Changes to an antibody Fv against a STAS domain-containing protein

The target is a STAS domain-containing protein from Aliamphritea.

Target sequence: MAPFSCKPEAPDTLLLSGDLIFATAEHARQVTEARLAERTGRVVMDFSEISRVDSSALAFWLSCQRLAERNSLSLEAYNFPDEMVQMAELVGLSSSRIWK

Starting Fv, with its heavy chain (HC) and light chain (LC) each numbered sequentially: VH: DVQLQESGPSLVKPSQTLSLTCSVTGDSITSKHWSWIRKFPGNRLEYMGYVDSGGGTYYNPSLKSRISITRDTSKNQYYLDLNSVTTEDTATYYCANGSFGYWGQGTLVTVSA VL: DIVLTQSPATLSVTPGNSVSLSCRASQSVDRNLHWYQQKSHESPRLLIKYTDLLMSGIPSRFSGSGSGTDFTLSINSVETEDFGMYFCQQRKKKPQTFGGGTKLEIK

Backbone model:
Amino acid sequence: MAPFSCKPEAPDTLLLSGDLIFATAEHARQVTEARLAERTGRVVMDFSEISRVDSSALAFWLSCQRLAERNSLSLEAYNFPDEMVQMAELVGLSSSRIWK
Amino acid sequence: DVQLQESGPSLVKPSQTLSLTCSVTGDSITSKHWSWIRKFPGNRLEYMGYVDSGGGTYYNPSLKSRISITRDTSKNQYYLDLNSVTTEDTATYYCANGSFGYWGQGTLVTVSA
Amino acid sequence: DIVLTQSPATLSVTPGNSVSLSCRASQSVDRNLHWYQQKSHESPRLLIKYTDLLMSGIPSRFSGSGSGTDFTLSINSVETEDFGMYFCQQRKKKPQTFGGGTKLEIK
């Protein structure tokens, strides 16, 4: 299991790394929402270093989207894992700013 | 903050295996993807492959039969092995993190008889 | 593989003038196009990710634009420390590929 990390890499960019699975999801939600809560305007979440995902990853993304909506953030995602893209499409979230 | 440093021989004979080490400080190699990139004479850059946070690997198809990337988590190091080298493998070899925000200094490896 | 074609190969400029460097992709990479600087005897330095996101510590005279297949790195009022090689990179499709580079040199 790779520990989850969410760190600023550029002014508008949060780099995500590690696993986004059941065992890591609550920690991932807490640290990521803290990063989002301190921001305004455009935020890019870079998934390029995320390794493993399961259905918890979708709940994580939904929580980030809900916070972004509350705070009027323009939230985008890059390199969303293929498994997450498939899950998001099945539940109708494919209209978000998700770039591969 | 995060620092990467390549080490290994500067001269390798044709048909041998080129072996390099990347030493990582300031971060755990189990938290990120870690890459190898090389720059040929003439300034052409080629992405070679990575090891991910779980130990899985990706290799550029152009190198797939010759390349191996491994790691030692207790030493916080990852490695490049490139088999059956020819003079066309002469290049500066870089290690970098998966987001390419941090690069090693590069090490020139010359393949010559 | 996605081929990135950078132009011009060499660009000569007097410090204080502005320049634009071109990167064209053989197929769409959406916004997944990144720019690097490499000065003599140094490793590459990531300047811009995802077309236009300037990395921390990079001077604001650098900017990026484009989408799909056509991308531009702009340097407003070139300074003497800016001379060197510039590379674009796509990460849309594996293997990640780099352009052939543009050498920025003093005129």

Every structure and binding outcome described here was predicted by computation, not measured.

The first variant carried LC D30F, at a CDR-L1 aspartate that grazed target Lys100. Predicted binding held steady, and the starting design was kept. The phenylalanine found no lasting partner, and HC His33 lost its hydrogen bond to target Ser51.

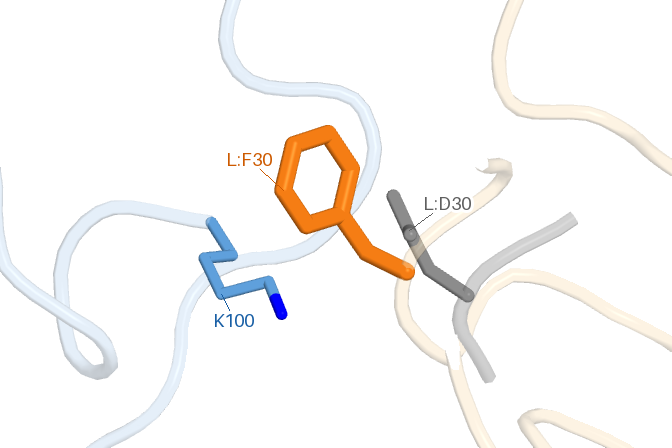
LC D30F near target Lys100, with the old side chain gray, the new one orange and target residues blue. Each close-up shows one of several predicted models, with close polar atoms joined by dashes; the discussion ignores those that don't recur across predictions.

HC S99I came with LC Y50Q. Ser99, in CDR-H3, hydrogen-bonded to target Glu9 and, through its backbone, to Glu49, and lay against Leu15. Tyr50, in CDR-L2, rested on target Asp46 and Tyr78 and hydrogen-bonded to Asp46 and Asn79. The pair gave a much weaker predicted binder. No reliable pose emerged, so neither change could be blamed individually.

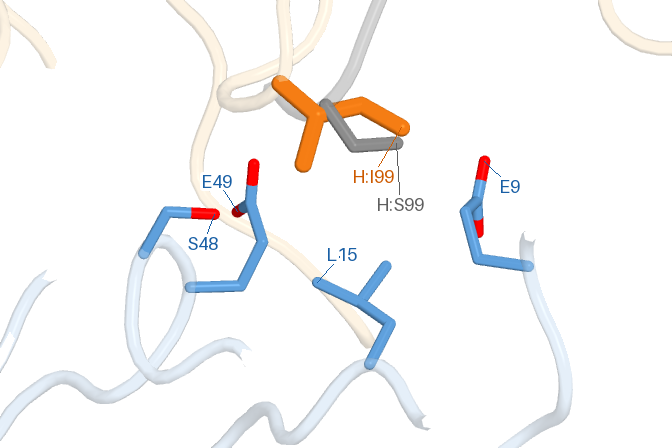
HC S99I with target Glu9, Leu15, Ser48 and Glu49.

HC S99Y and LC Y50I replaced the same two residues. They seemed neutral for modelled binding and were not kept. Tyr99 lay on target Leu15 and Glu49, and Ile50 still covered Asp46 and Tyr78. Hydrogen bonds at both positions and from HC His33 and Gly98 disappeared, perhaps offset by new ones from HC Ser53 to target Asp19 and a salt bridge from LC Lys94 to target Asp82.

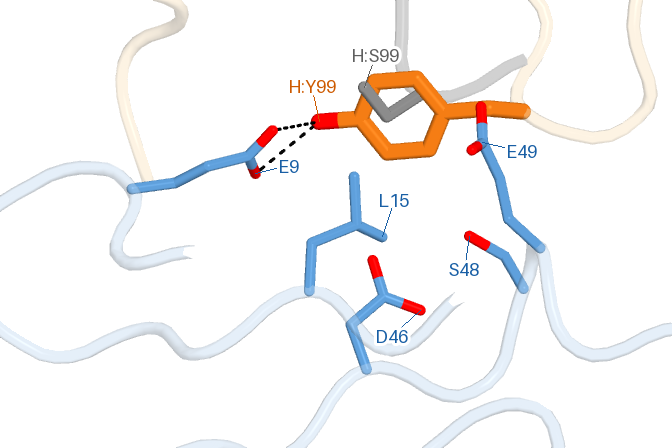
HC S99Y with target Glu9, Leu15, Asp46 and Glu49.

HC G54D and LC R31F came next. Gly54, in CDR-H2, brushed target Ser51, while Arg31, in CDR-L1, packed against and hydrogen-bonded to target Tyr78 despite sitting near the like-charged Arg42. The prediction was a large setback, with no dependable pose. Losing the arginine's hold on Tyr78 or adding an acid near the target's acidic loops could each have contributed.

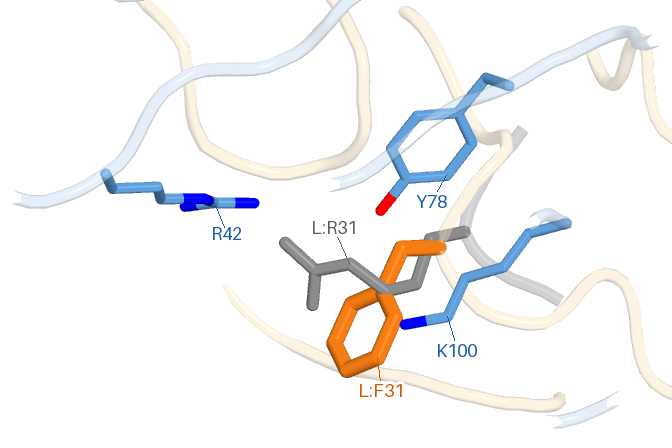
LC R31F with target Arg42, Tyr78 and Lys100.

HC K32M changed a CDR-H1 lysine lying on target Glu49, and LC Y50W enlarged the ring on Asp46 and Tyr78. So edited, the Fv was expected to bind far less strongly. It had no convincing pose. Tryptophan may have been too bulky there, though the two changes were not separated.

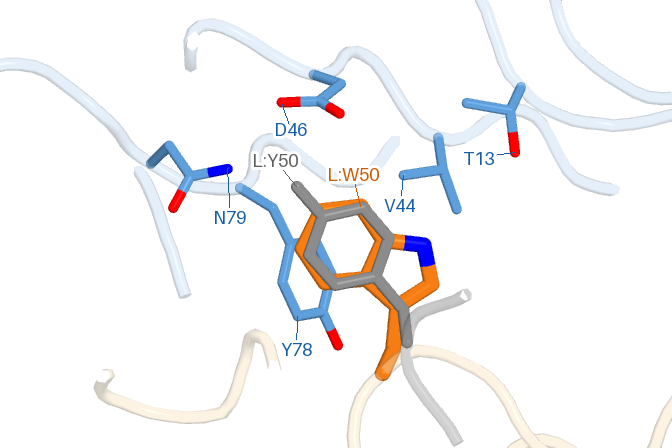
LC Y50W with target Val44, Asp46, Tyr78 and Asn79.

Carrying LC L53F and LC K92Q, at a CDR-L2 leucine on target Val44 and a CDR-L3 lysine on target Lys100, the Fv was predicted to bind more strongly and became the best design so far. Phe53 spread across target Pro11, Asp12, Arg42 and Val44, while Gln92 made no steady contact. The pose shifted: LC Asn32 reached target Tyr78 and LC Lys49 reached Pro11 and Thr13, as the HC lost its hydrogen bonds to Ser51. The broader ring plausibly helped, but so might removing a lysine from beside another lysine.

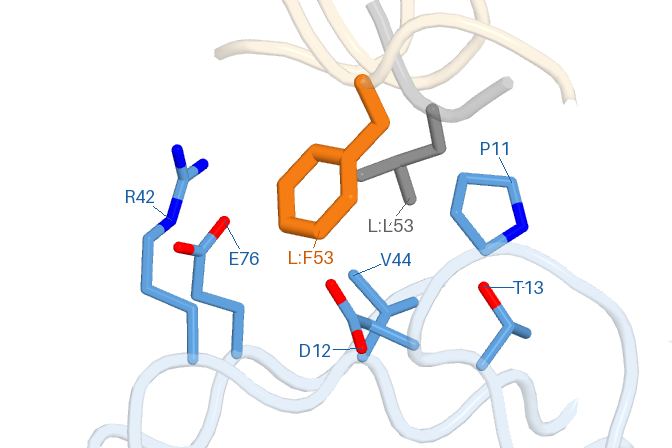
LC L53F with target Pro11, Asp12, Arg42 and Val44.

LC F53I then replaced that ring alone. Modelled binding dropped sharply. Ile53 still met target Asp12, Arg42 and Val44 but missed Pro11, and LC Lys49 lost Pro11 and Thr13. Some HC contacts returned without compensating, suggesting that a flat ring suited this patch better than a short, branched side chain.

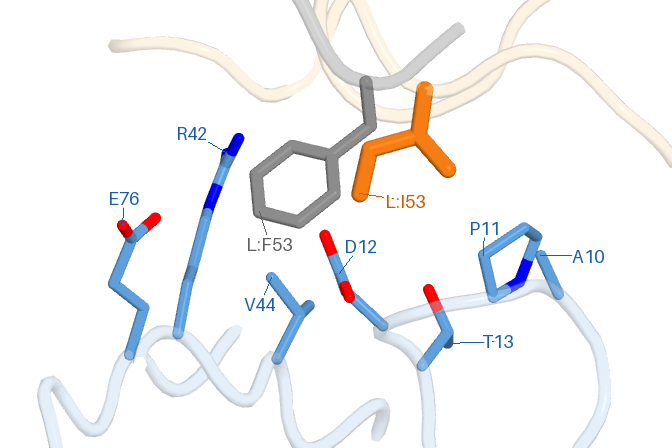
LC F53I with target Pro11, Asp12, Arg42 and Val44.

HC K32Y and LC S56Y changed residues that now only skimmed the target, Lys32 at Glu9 and Glu49 and Ser56, in CDR-L2, at Ala10 and Pro11. The result was a weaker predicted binder. Tyr32 hydrogen-bonded to target Lys7 and lay on Ser17 and Glu49, and Tyr56 covered Pro8 through Pro11. LC Lys49 again lost Pro11 and Thr13, so the added bulk may have disturbed the LC's seating.

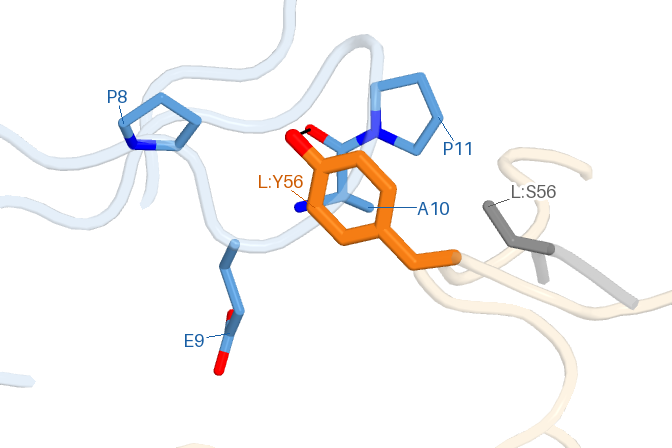
LC S56Y with target Pro8, Glu9, Ala10 and Pro11.

HC G101I added a side chain to a CDR-H3 position with no steady target contact. It helped computed binding and was carried forward. Ile101 packed against target Glu9, probably filling empty space beside that side chain, and the gain came even though HC Lys32 now sat near the like-charged target Lys7.

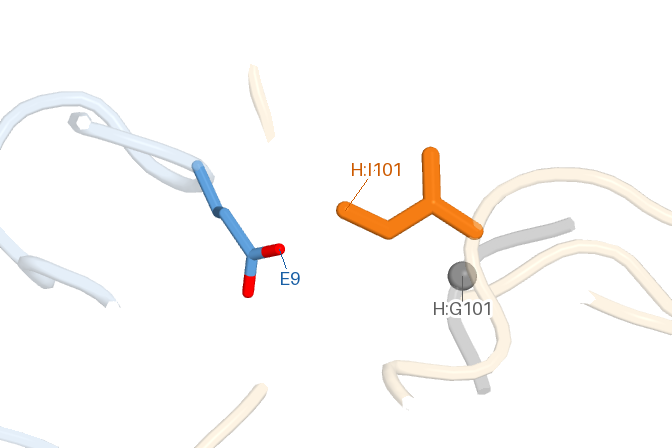
HC G101I with target Glu9.

The next variant combined HC S31F, K32R and I101G with LC D30W. HC Ser31 had grazed target Ser17, Lys32 was near Lys7, Ile101 lay on Glu9, and LC Asp30 brushed Tyr78. This was a predicted setback. Arg32 formed a salt bridge with target Glu9 and Trp30 lay on Lys100, while Phe31 made only glancing contact. Giving up the Ile101 packing, already shown to help, was the likeliest cost.

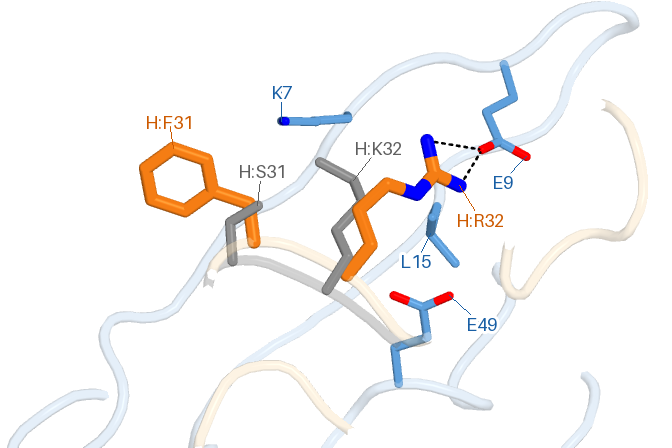
HC K32R and S31F with target Lys7, Glu9, Leu15 and Glu49.

With LC M55E, at a CDR-L2 methionine resting on target Ala10, the Fv was expected to bind less strongly. Glu55 left Ala10 and only grazed Glu9. The change probably traded useful nonpolar contact for repulsion between acids.

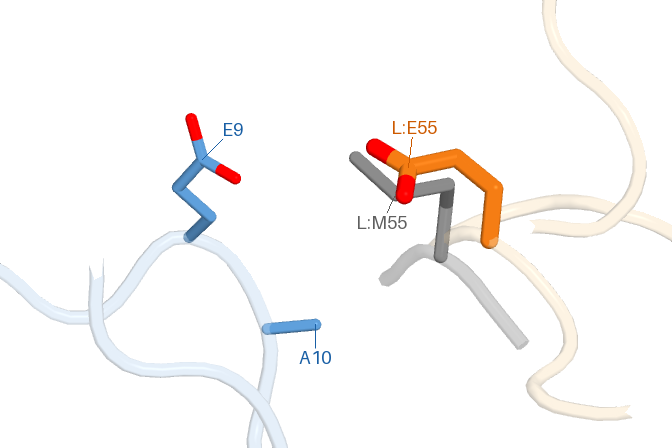
LC M55E with target Glu9 and Ala10.

LC F53Y added a hydroxyl to the ring, which by now lay on target Asp12, Thr13, Arg42, Val44 and Glu76. Predicted binding was about the same, and Phe53 stayed. Tyr53 hydrogen-bonded to Glu76 but no longer packed on Thr13, and LC Asp52 gained a backbone hydrogen bond with target Arg42. The ring seemed to matter more than the hydroxyl.

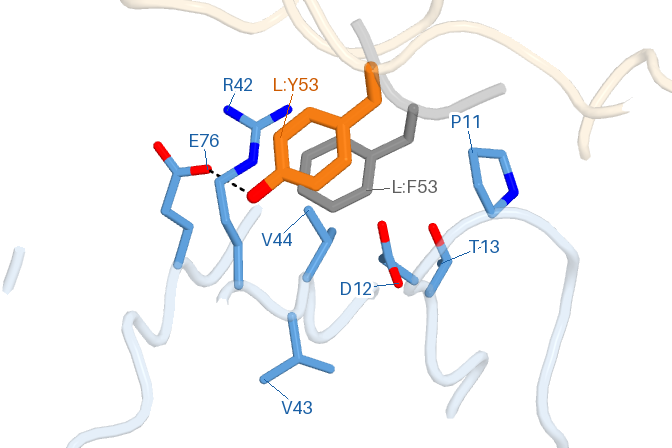
LC F53Y with target Asp12, Arg42, Val44 and Glu76.

LC D30M, K49N, D52E and M55Y were tried together. Asp30 brushed target Tyr78, framework Lys49 formed a salt bridge with Glu9, Asp52 in CDR-L2 formed one with Arg42, and Met55 lay on Ala10. Binding fell in the model. Glu52 and Tyr55 preserved their predecessors' contacts and Met30 made none, but Asn49 merely skimmed Ala10 and Thr13. The lost Glu9 salt bridge was therefore the leading suspect.

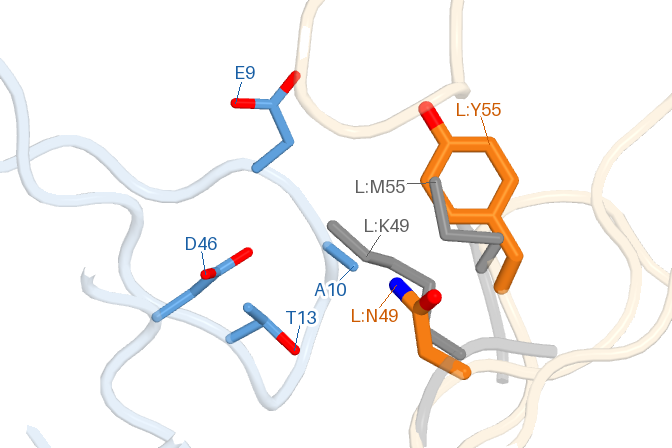
LC K49N and M55Y with target Glu9, Ala10, Thr13 and Asp46.

LC F53I was tried again, now with HC Ile101 present and the ring spanning target Asp12, Thr13, Arg42, Val44 and Glu76. The binder ended up far weaker in the prediction. Ile53 touched Pro11, Arg42 and Val44 but gave up Asp12, Thr13 and Glu76. A new salt bridge from LC Lys49 to target Asp46 did not rescue it, again pointing to the ring's wider coverage.

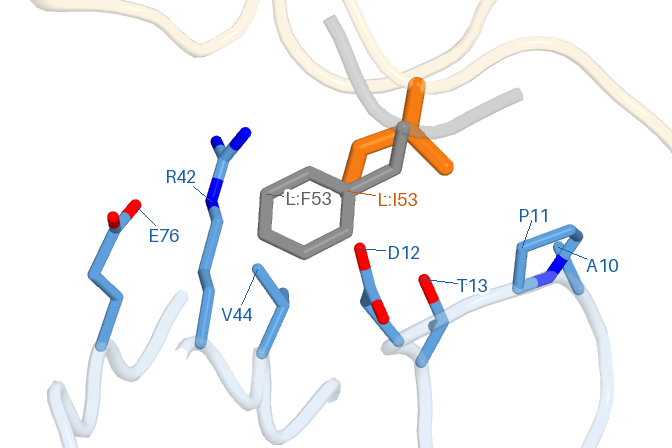
LC F53I with target Asp12, Thr13, Arg42, Val44 and Glu76.

HC K32G and G54Q were combined with LC D30F and Y50F. Lys32 was near target Lys7, Gly54 had no steady partner, and Asp30 grazed Tyr78. Tyr50 lay on target Val44, Asp46 and Tyr78, hydrogen-bonding to Asp46 and Asn79. The set improved predicted binding and became the best design so far. Phe50 gave up the hydrogen bonds but added Thr13 to its packing, Phe30 settled on Tyr78 and Lys100, and LC Arg31 gained a backbone hydrogen bond with Tyr78. Gly32 and Gln54 made only faint contact. Better packing and relief of the repulsion at Lys7 were both plausible causes, but no change was isolated here, and D30F alone had been neutral in the starting design.

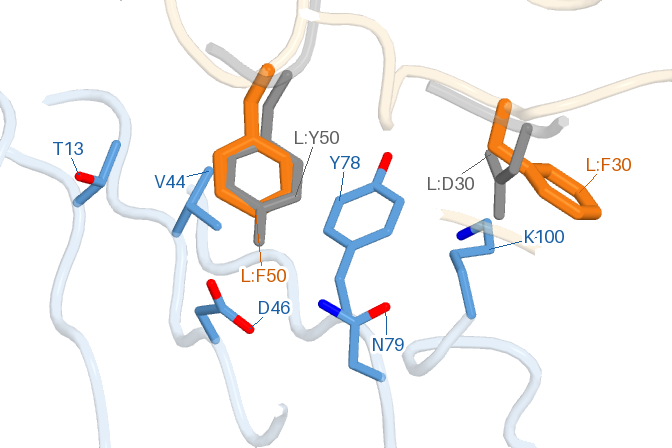
LC Y50F and D30F with target Thr13, Val44, Asp46, Tyr78 and Lys100.

LC K49E reversed the charge of the lysine paired with target Glu9. The predicted outcome was a large setback, and no trustworthy pose remained. A glutamate here would face target Glu9 and nearby Asp46, presumably turning attraction into repulsion.

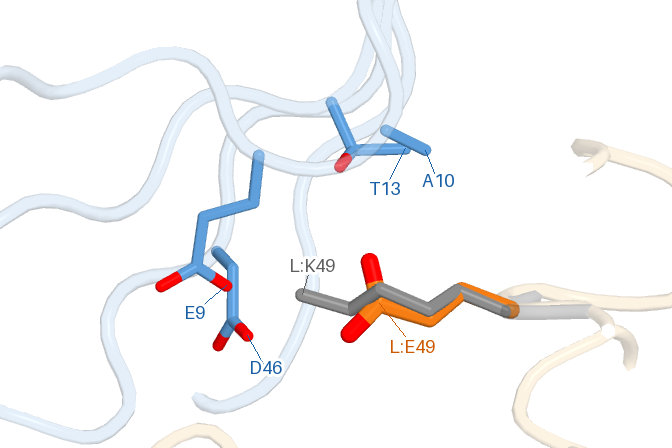
LC K49E, laid onto the earlier design's pose, with target Glu9, Ala10, Thr13 and Asp46.

HC G32A and LC F50D changed a glycine that brushed target Glu49 and the ring on Thr13, Val44, Asp46 and Tyr78. This Fv was expected to bind far less strongly and could not be placed reliably. Asp50 would shed nonpolar packing and put an acid against Asp46, making it the likelier cause, though the alanine was not tested alone.

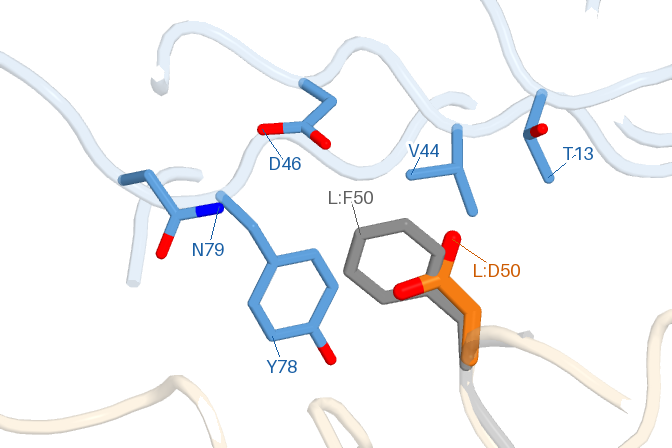
LC F50D, laid onto the earlier design's pose, with target Thr13, Val44, Asp46 and Tyr78.

Another variant carried HC G32Y with LC F50Y, D52Y and L54M. Gly32 skimmed target Glu49, Phe50 covered the same strand surface, Asp52 paired with Arg42, and Leu54, in CDR-L2, grazed Ala10 and Pro11. It was a much weaker predicted binder than the best design so far. Tyr32 reached target Lys7, Leu15 and Glu49, Tyr50 regained its hydrogen bonds, and Met54 only brushed Pro11. Tyr52 lay on Arg42 without a salt bridge, both LC rings at 50 and 53 lost Thr13, and LC Arg31 lost its backbone bond with Tyr78. Those losses may have outweighed the gains.

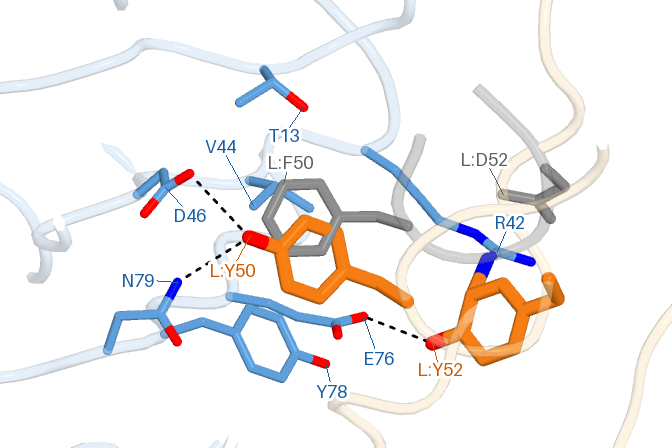
LC F50Y and D52Y with target Thr13, Arg42, Val44, Asp46, Tyr78 and Asn79.

The best design overall carried HC K32G, G54Q and G101I with LC D30F, Y50F, L53F and K92Q. It was predicted to bind far better than the start, with a confidently modelled interface.

Final sequence: VH: DVQLQESGPSLVKPSQTLSLTCSVTGDSITSGHWSWIRKFPGNRLEYMGYVDSQGGTYYNPSLKSRISITRDTSKNQYYLDLNSVTTEDTATYYCANGSFIYWGQGTLVTVSA VL: DIVLTQSPATLSVTPGNSVSLSCRASQSVFRNLHWYQQKSHESPRLLIKFTDFLMSGIPSRFSGSGSGTDFTLSINSVETEDFGMYFCQQRQKKPQTFGGGTKLEIK

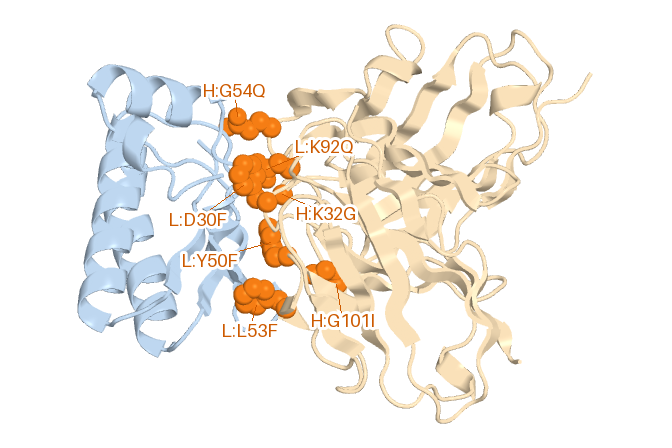
The final complex, with the target pale blue, the binder pale orange and side chains that differ from the start as orange spheres.

The predictions favor a binder that covers the target's strand surface at Thr13, Val44, Asp46 and Tyr78 and has complementary charges for Glu9 and Arg42. LC 53 wants an aromatic ring, phenylalanine or tyrosine. LC 50 did best as phenylalanine, although only in combination, and isoleucine was tolerated in one pairing. Target Glu9 is best met by lysine at LC 49 and isoleucine packing at HC 101, with HC Ser99 supplying a hydrogen bond. An acid at LC 52 pairs with target Arg42, and nonpolar LC Met55 suits Ala10. LC Phe30, Arg31 and Asn32 hold the region around target Tyr78, and HC His33 holds Glu49, though their separate worth was not established.

The predictions argue most clearly against acids at LC 49 or 55 and isoleucine at LC 53. Evidence from combined changes also cautions against aspartate, glutamine or tryptophan at LC 50, losing the acid at LC 52, and bulky replacements at HC 32. Extra contacts at the edges did not reliably improve predicted binding, so the LC packing and salt bridges are the features to protect.